Fitting a nanobody to AM1_1863

The nanobody studied here covers a patch where helices meet strands on its target, the nucleotide-binding protein AM1_1863 from Acaryochloris marina. The patch mixes acidic and polar side chains with aromatic and aliphatic ones. All structures and binding effects below are computed, and experiments might show something different.

Target sequence: MASTCSFDIVSDFEWQELVNAIDQANREIKARYDLKDTKTEIKLDPTEITISTDSEFTLDAVHNVLQTKAVKRKLSLKIFDYGIIESASGNRVRQAIKLQKGIDTELAKKISKLIRTDYKKVQASIQGEVVRVSSKSKDDLQQVMQDLKQEDWPVALQFTNYR

Starting nanobody: QVQLVESGGGLVQAGGSLRLSCAASGRISNIQAMGWYRQAPGKQRELVAAIGALGSTKYGDFVKGRFTISRGNAKNTVYLQMNSLSVEDTAVYYCAAGRISILGGGELNDNLVNYWGQGTQVTVSS

Predicted structure:
């Protein structure tokens, strides 16, 4: 009897690399002539980044610095869920950026439907913030993985926990 | 996912005016800035105008006060009022929306951050 193979679809990132990217961004902001006097603050909390700066134009420049450092640290920019830009006292601006981790129910259903539509012998199970994909065919699982990698998802996907 | 639909393009005589509109639909909570780029045949896409969530604006140098960008009350619609048009303004005009790069004109991951419309043709006759 052929054994069942499986893998998990997850969305995650390396926390220390994010810490390092933000540290590098702060260093550049303090050194750049156009940014050093803006009193820009980038604060990292477990679930979000908060940016405070002096204008939407400066905020745009800060985003660019942060994203450059994140890419250099091999982080996906899809981890950043940019919140609304808020006005603050003194004509300053503030923005929270939520850190995306896990696969929500809506996305999990979309992934599951794609798999079920194209692969009748592959099962997809939604388990919290993870989607487990199983089949008796390793070839089918590898093809599912390739198809998922070619799609443009709103979060960064990783494939792990091979069984 | 965000979809952008442009309208208002067409043919206009030099010196005339057009008003472009762009409506965003879908997951619009991720839209922090909206704007317009244009591309003439054989030229690079260039920023025309952009407007941020708090009303900050940026214009391409060639605009020279002739165009005005504004944002609708619901923040999911932008308008470009184009006055004193000349033949050099002939191009396909693209609505753009995204998180950060629109105001600065920088490049980001096109699959996540910047959304583009299909474009609307503006043709200025002499």
């Amino acid at each position: 009897m052929a054994s069942t193979c499986s893998f998990d679809i997850v969305s995650d990132f390396e926390w220390q690399e994010l810490v390092n990217a933000i540290d590098q961004a702060n260093r550049e902001i303090k050194a750049r002539y156009d940014l050093k006097d803006t009193k820009t603050e980038i604060k990292l909390d477990p679930t979000e980044i908060t940016i405070s700066t002096d204008s939407e134009f400066t905020l745009d420049a800060v985003h660019n610095v942060l994203q450059t450092k994140a890419v250099k640290r091999k982080l996906s920019l899809k981890i950043f869920d940019y919140g609304i830009i808020e006005s603050a006292s003194g004509n300053r601006v503030r923005q929270a950026i939520k850190l995306q981790k896990g696969i929500d129910t809506e996305l999990a259903k979309k992934i599951s439907k794609l798999i079920r539509t194209d692969y009748k012998k592959v099962q997809a199970s939604i388990q919290g913030e993870v989607v487990r994909v199983s089949s008796k065919s390793k070839d089918d699982l590898q093809q599912v993985m390739q198809d998922l990698k070619q799609e443009d998802w709103p979060v960064a996907l990783q494939f792990t926990n091979y069984r | 996912q965000v979809q952008l639909v442009e309208s208002g393009g067409g043919l206009v005589q030099a010196g005339g005016s057009l008003r472009l509109s762009c409506a965003a639909s879908g997951r619009i909570s991720n839209i922090q800035a909206m704007g317009w780029y244009r591309q003439a045949p054989g030229k690079q896409r260039e920023l025309v105008a952009a407007i941020g969530a708090l009303g900050s604006t940026k214009y391409g140098d060639f605009v020279k006060g002739r165009f005005t960008i504004s944002r609708g009350n619901a923040k999911n619609t932008v308008y470009l009022q184009m006055n004193s048009l000349s033949v050099e303004d002939t191009a396909v005009y693209y609505c753009a929306a995204g998180r950060i790069s629109i105001l600065g004109g920088g490049e980001l991951n096109d699959n996540l951050v910047n959304y583009w419309g299909q474009g609307t043709q503006v043709t200025v006759s002499s």

Numbering runs sequentially along each chain and follows no antibody scheme. At the start, all three binding loops reach the target. In CDR1, Gln32 hydrogen-bonds to the backbone of target Gly83. In CDR2, Ala53, Leu54 and Ser56 make backbone hydrogen bonds to target Glu56. In CDR3, Ile100 lies against target His63, Gln67 and Tyr82, while Leu103 and Gly104 meet target Asp60.

What does leucine in place of Ile102 do in the binder's CDR3? Predicted binding is essentially unchanged. The isoleucine has no stable contact with the target, and the leucine cannot be placed reliably, so there is little to compare. The starting design stays.

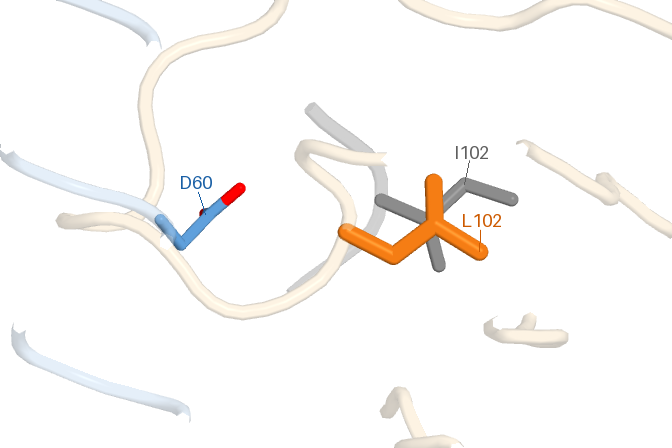
Leucine in place of binder Ile102 is shown with target Asp60, with the old side chain gray, the new one orange and the target blue. Throughout, dashed lines are the polar contacts of just the one model drawn; a bond that most other predictions lack is treated as absent in the text.

How does arginine in place of Ile100 fare in the same loop? It scores about level with the starting design and is not kept. Isoleucine offers nonpolar contact to target His63, Gln67 and Tyr82. Arginine still rests on His63 and Tyr82, forms a salt bridge with target Asp60, and hydrogen-bonds to that residue's backbone and to target His63, Asn64 and Gln67. New polar bonds must repay the cost of shedding water and ordering a flexible side chain, which may be why they bring no net benefit here.

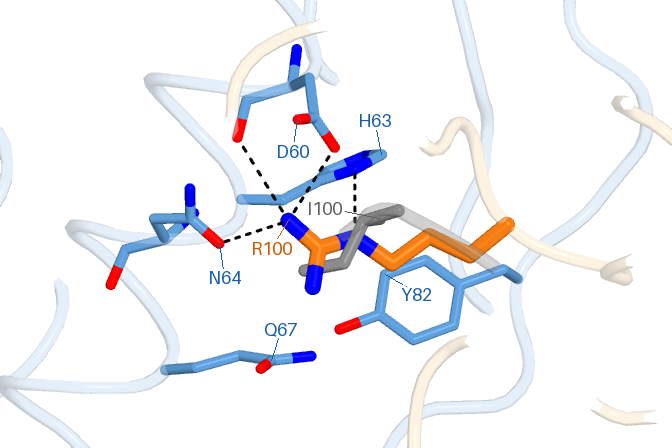
Arginine in place of binder Ile100 appears with target Asp60, His63, Asn64, Gln67 and Tyr82.

What follows from tyrosine in place of Leu112, further along CDR3? Predicted affinity holds about steady, and the starting design remains the best so far. The leucine makes no lasting contact with the target, and the tyrosine's position is too uncertain to say whether its ring or hydroxyl finds a partner.

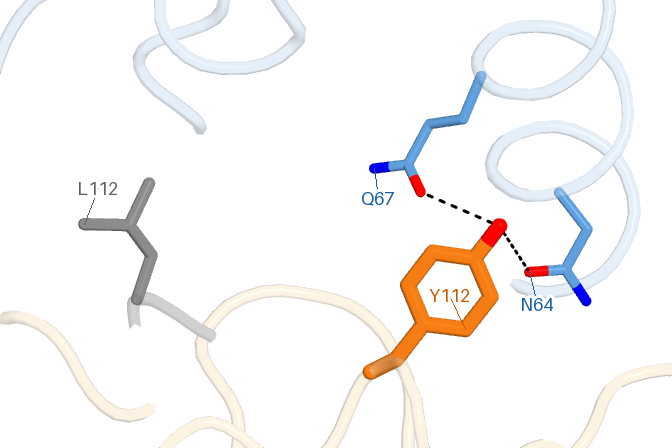
Tyrosine in place of binder Leu112 is drawn with target Asn64 and Gln67, with the old binder laid onto the new pose.

What about threonine in place of the binder's Ile100? It brings a slight predicted gain and becomes the best design so far. Threonine keeps isoleucine's contacts with target His63 and Tyr82 but gives up Gln67. A smaller, partly polar side chain may sit more comfortably in these polar surroundings, though no new bond accounts for the gain.

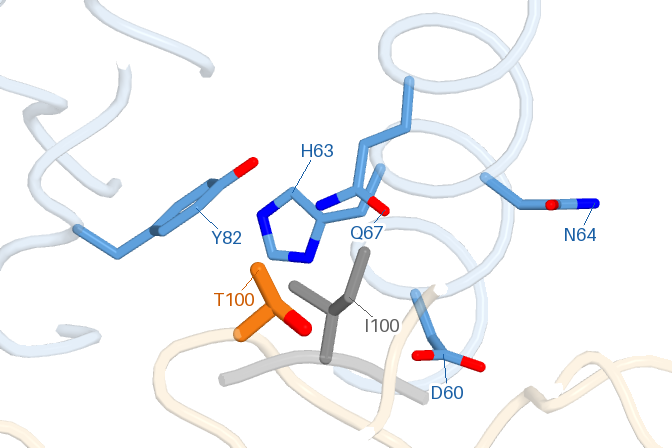
Threonine in place of binder Ile100 is shown with target Asp60, His63, Asn64, Gln67 and Tyr82.

How does CDR1 respond to asparagine in place of Gln32? Predicted binding is improved, and the mutation is carried forward. Both amides hydrogen-bond to the backbone of target Gly83 and Ile85 and lie against target Ile84 and Ile85. Asparagine is one carbon shorter, so it may make the same bonds with less flexibility to lose. Elsewhere, binder Leu54 picks up target Ser87, and binder Ala53 leaves target Ile85.

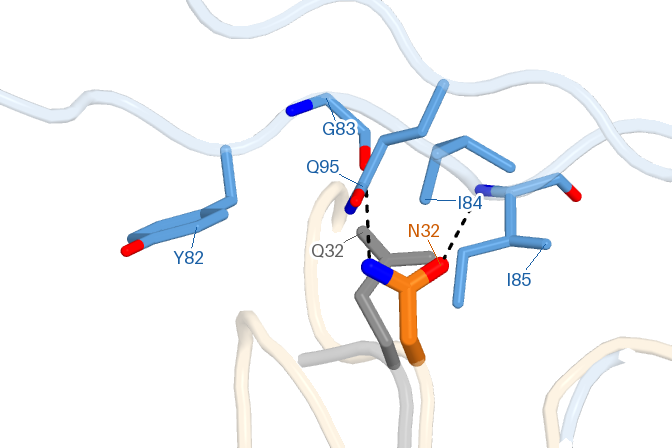
Asparagine in place of binder Gln32 appears with target Tyr82, Gly83, Ile84, Ile85 and Gln95.

What happens with lysine in place of Asn30, also in CDR1? The variant ties, roughly, with the best design so far and is set aside. Asparagine only grazes target Asp81, Tyr82 and Ile84, whereas lysine forms a salt bridge with Asp81, and CDR3 adds contacts too. Water competes strongly for charged groups at an interface's rim, a possible reason that the bridge earns so little.

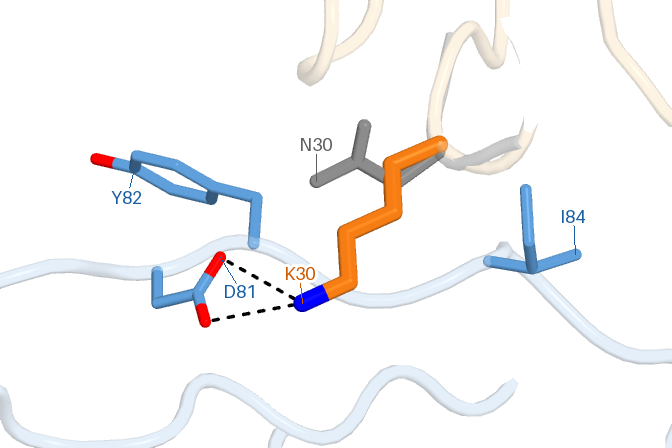
Lysine in place of binder Asn30 is drawn with target Asp81, Tyr82 and Ile84.

What does lysine in place of Leu54 do in CDR2? Predicted affinity decreases sharply, so leucine stays. Leucine nestles against target Glu56, Ile85, Glu86, Ser87 and Val93 while its backbone bonds to Glu56. The nearby glutamates might seem to invite a positive charge, but no dependable position emerges for the lysine. The likely inference is that this spot depends on a nonpolar fit against Ile85 and Val93.

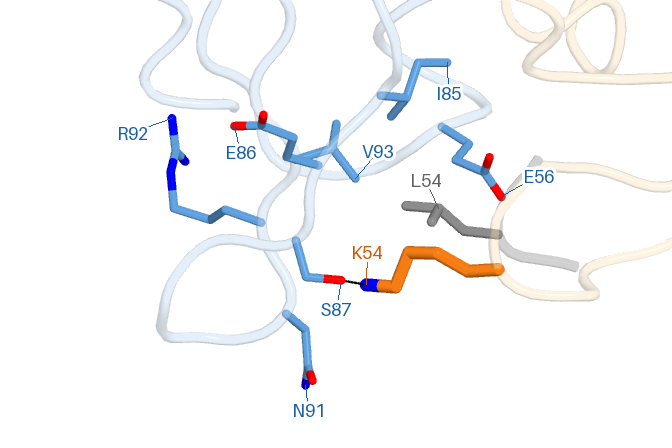
Lysine in place of binder Leu54 is shown with target residues including Glu56, Ile85, Glu86, Ser87 and Val93.

How does the binder fare with arginine in place of Thr100? It scores slightly above the best design so far and replaces it. Threonine touches target His63 and Tyr82. Arginine stays against His63, hydrogen-bonds to it and to target Asn64, and engages target Asp60 through a salt bridge and a bond to its backbone. Meanwhile, binder Ser101 and Gly104 lose contacts with Asp60. Since arginine is no better than isoleucine in the starting design, its advantage appears small and may depend on the surrounding sequence.

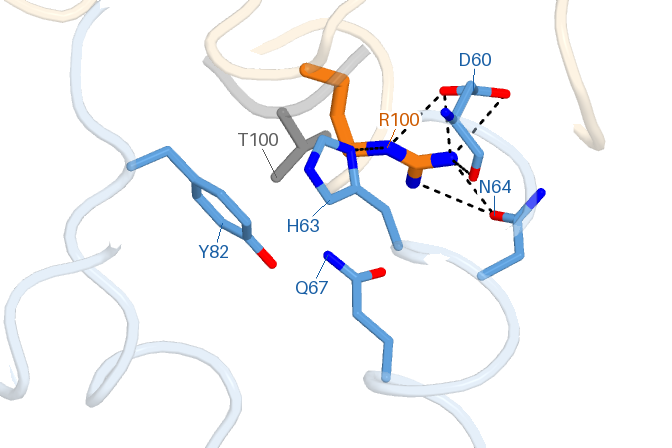
Arginine in place of binder Thr100 appears with target Asp60, His63, Asn64, Gln67 and Tyr82.

What comes of histidine in place of Gly55 together with tyrosine in place of Ser56, both in CDR2? The result is a predicted loss, and neither is kept. Binder position 55 only skims target Glu56 with either residue. Tyrosine retains serine's packing against target Glu56 and Phe57 but loses its side-chain and backbone hydrogen bonds to Glu56. Binder Leu54 also stops packing against target Glu56 and Ile85. Added bulk may distort the loop around the glutamate, though the two mutations' effects cannot be separated.

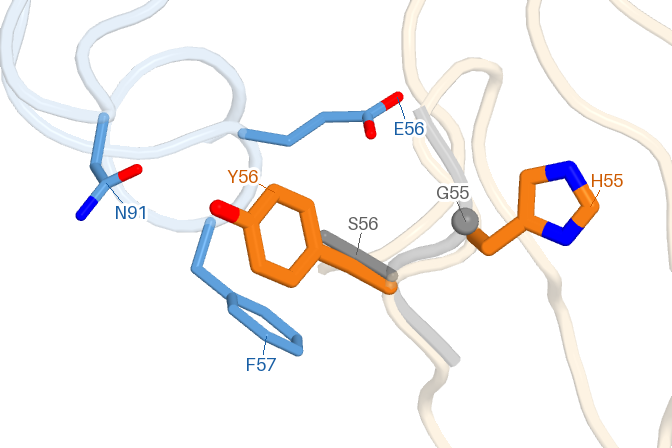
Histidine in place of binder Gly55 and tyrosine in place of binder Ser56 are drawn with target Glu56, Phe57 and Asn91.

What about isoleucine in place of Ser29 in CDR1, paired with valine in place of Lys58 in CDR2? Predicted binding hardly moves, and the pair is dropped. Before and after, binder position 29 merely brushes target Ile84, and position 58 does the same with target Phe57. The new nonpolar side chains presumably bury too little surface to matter.

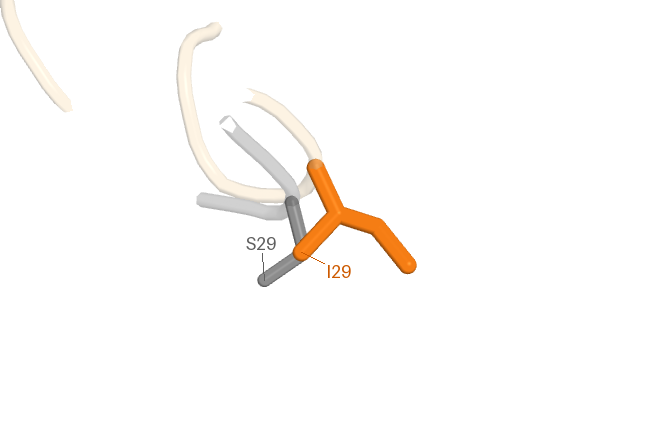
Isoleucine in place of binder Ser29 is shown, with no target residue near enough to draw.

How does leucine in place of Ile102 behave in the binder as it now stands? There is no clear predicted gain or loss, so isoleucine remains. In this design, isoleucine rests on target Phe57 and Asp60, while leucine reaches only Phe57. Other CDR3 contacts are traded as well. The two isomers seem about equally able to cover the aromatic ring.

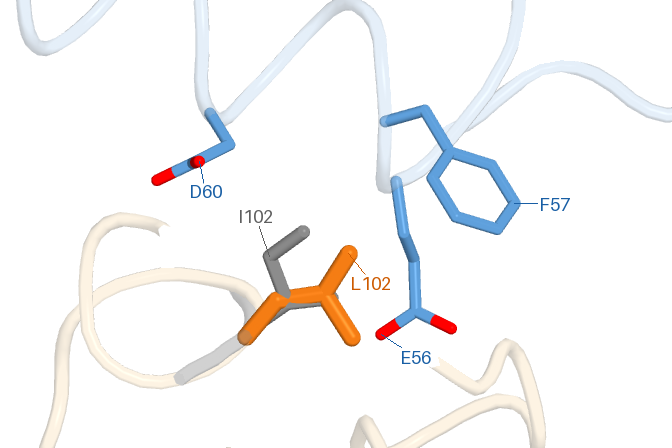
Leucine in place of binder Ile102 appears with target Glu56, Phe57 and Asp60.

What happens when CDR2 takes serine in place of Ala53 and isoleucine in place of Lys58? Predicted affinity increases, and both mutations join the best design so far. Their own contacts do not explain it: serine keeps alanine's backbone bond to target Glu56, and isoleucine, like lysine, scarcely meets target Phe57. In CDR3, Arg100 gains a backbone hydrogen bond to target Gln95, and Ser101 trades contacts with target Glu56 and Leu59 for packing and a hydrogen bond with Asp60. That shift may contribute, but neither mutation can be credited alone.

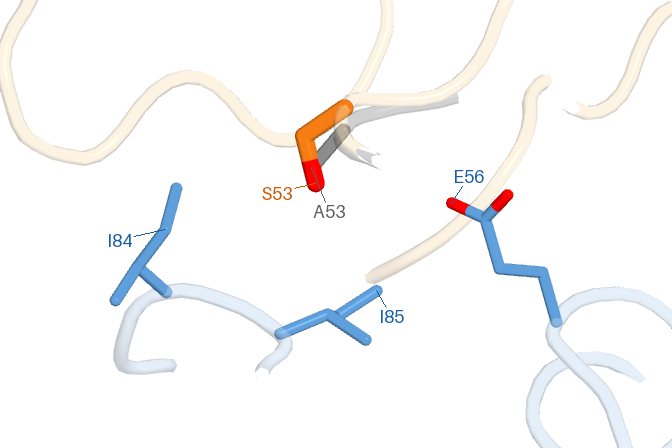
Serine in place of binder Ala53 is drawn with target Glu56, Ile84 and Ile85.

What does isoleucine in place of Ser101 do in CDR3? The variant is far inferior by the score and is discarded. Serine sits against target Asp60 and hydrogen-bonds to it. Isoleucine, with no hydroxyl, lies against target Glu56 instead. CDR2 is affected too, as Ser53 loses its backbone bond to Glu56 and Leu54 loses target Ile85 and Val93. The larger side chain may be crowding the spot where the two loops meet the target.

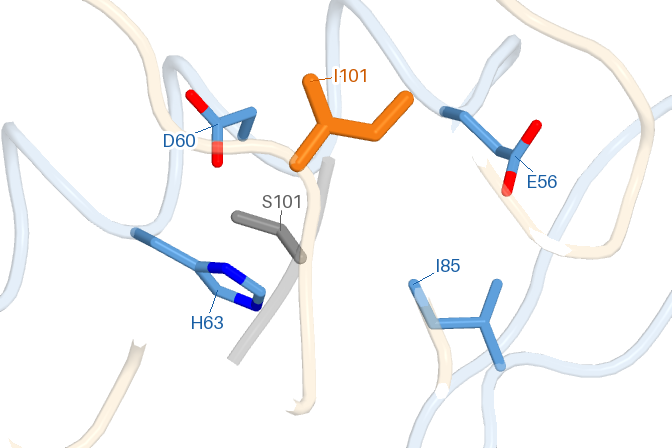
Isoleucine in place of binder Ser101 is shown with target Glu56, Asp60, His63 and Ile85.

How does serine in place of Gly106 fare in CDR3? Predicted binding is reduced, so glycine is retained. Glycine makes only glancing contact with target Asp60 and Asn64, whereas serine hydrogen-bonds to Asp60 through both backbone and side chain. However, among other shifts, binder Ser101 loses its own bond to Asp60, and binder Arg100 loses its backbone bond to target Gln95. The new serine may compete for an occupied partner, or restrict a loop that relies on glycine's flexibility.

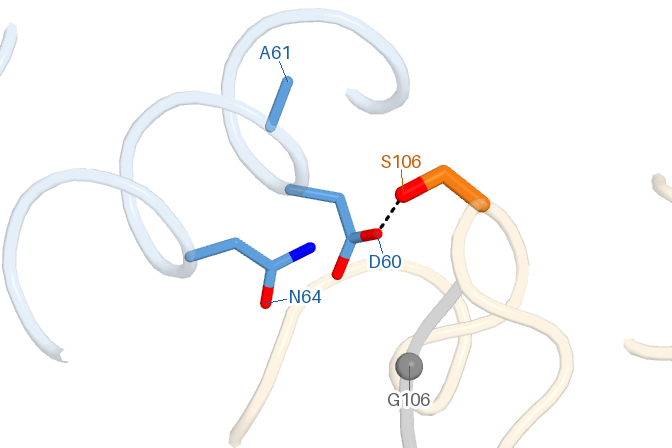
Serine in place of binder Gly106 appears with target Asp60, Ala61 and Asn64, with the old binder laid onto the new pose.

The best design overall has asparagine in place of Gln32, serine in place of Ala53, isoleucine in place of Lys58 and arginine in place of Ile100. It scores far above the starting nanobody, and its interface is predicted with moderate confidence.

Final nanobody: QVQLVESGGGLVQAGGSLRLSCAASGRISNINAMGWYRQAPGKQRELVAAIGSLGSTIYGDFVKGRFTISRGNAKNTVYLQMNSLSVEDTAVYYCAAGRRSILGGGELNDNLVNYWGQGTQVTVSS

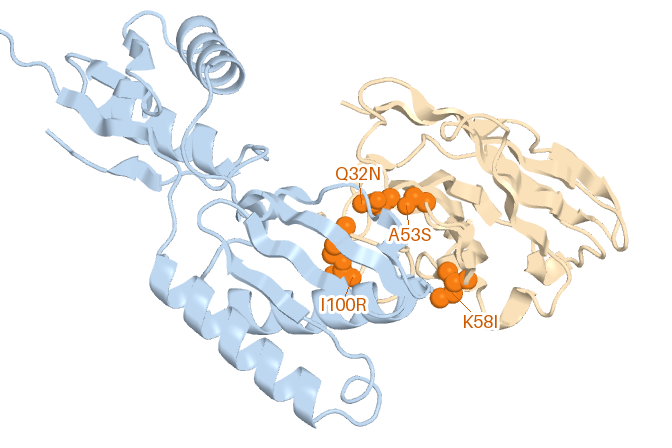
The whole final complex is shown with the target pale blue, the binder pale orange and the side chains that differ from the start as orange spheres.

Along the target's strands and adjoining loop, the predictions favor a short amide at binder position 32, bonding to the backbone of target Gly83 and Ile85, and a nonpolar leucine at 54, against target Ile85 and Val93. Around target Glu56 they favor small CDR2 residues that preserve the hydrogen bonds from positions 53, 54 and 56. Binder Ser53 and Ile58 are supported only as a pair.

On the helical side, they favor a small hydrogen-bonding residue at binder position 101 for target Asp60, glycine at 106, and, narrowly, arginine at 100. Either isoleucine or leucine at 102 can cover target Phe57. The final model also pairs binder Arg99 with target Asp81, binder Gly105 with target Asn64, and binder Asn111 with target Leu77, though no variant tests those positions. The predictions argue against lysine at 54, bulky residues at 55 and 56 together, isoleucine at 101, and new polar bonds that come at the expense of existing ones.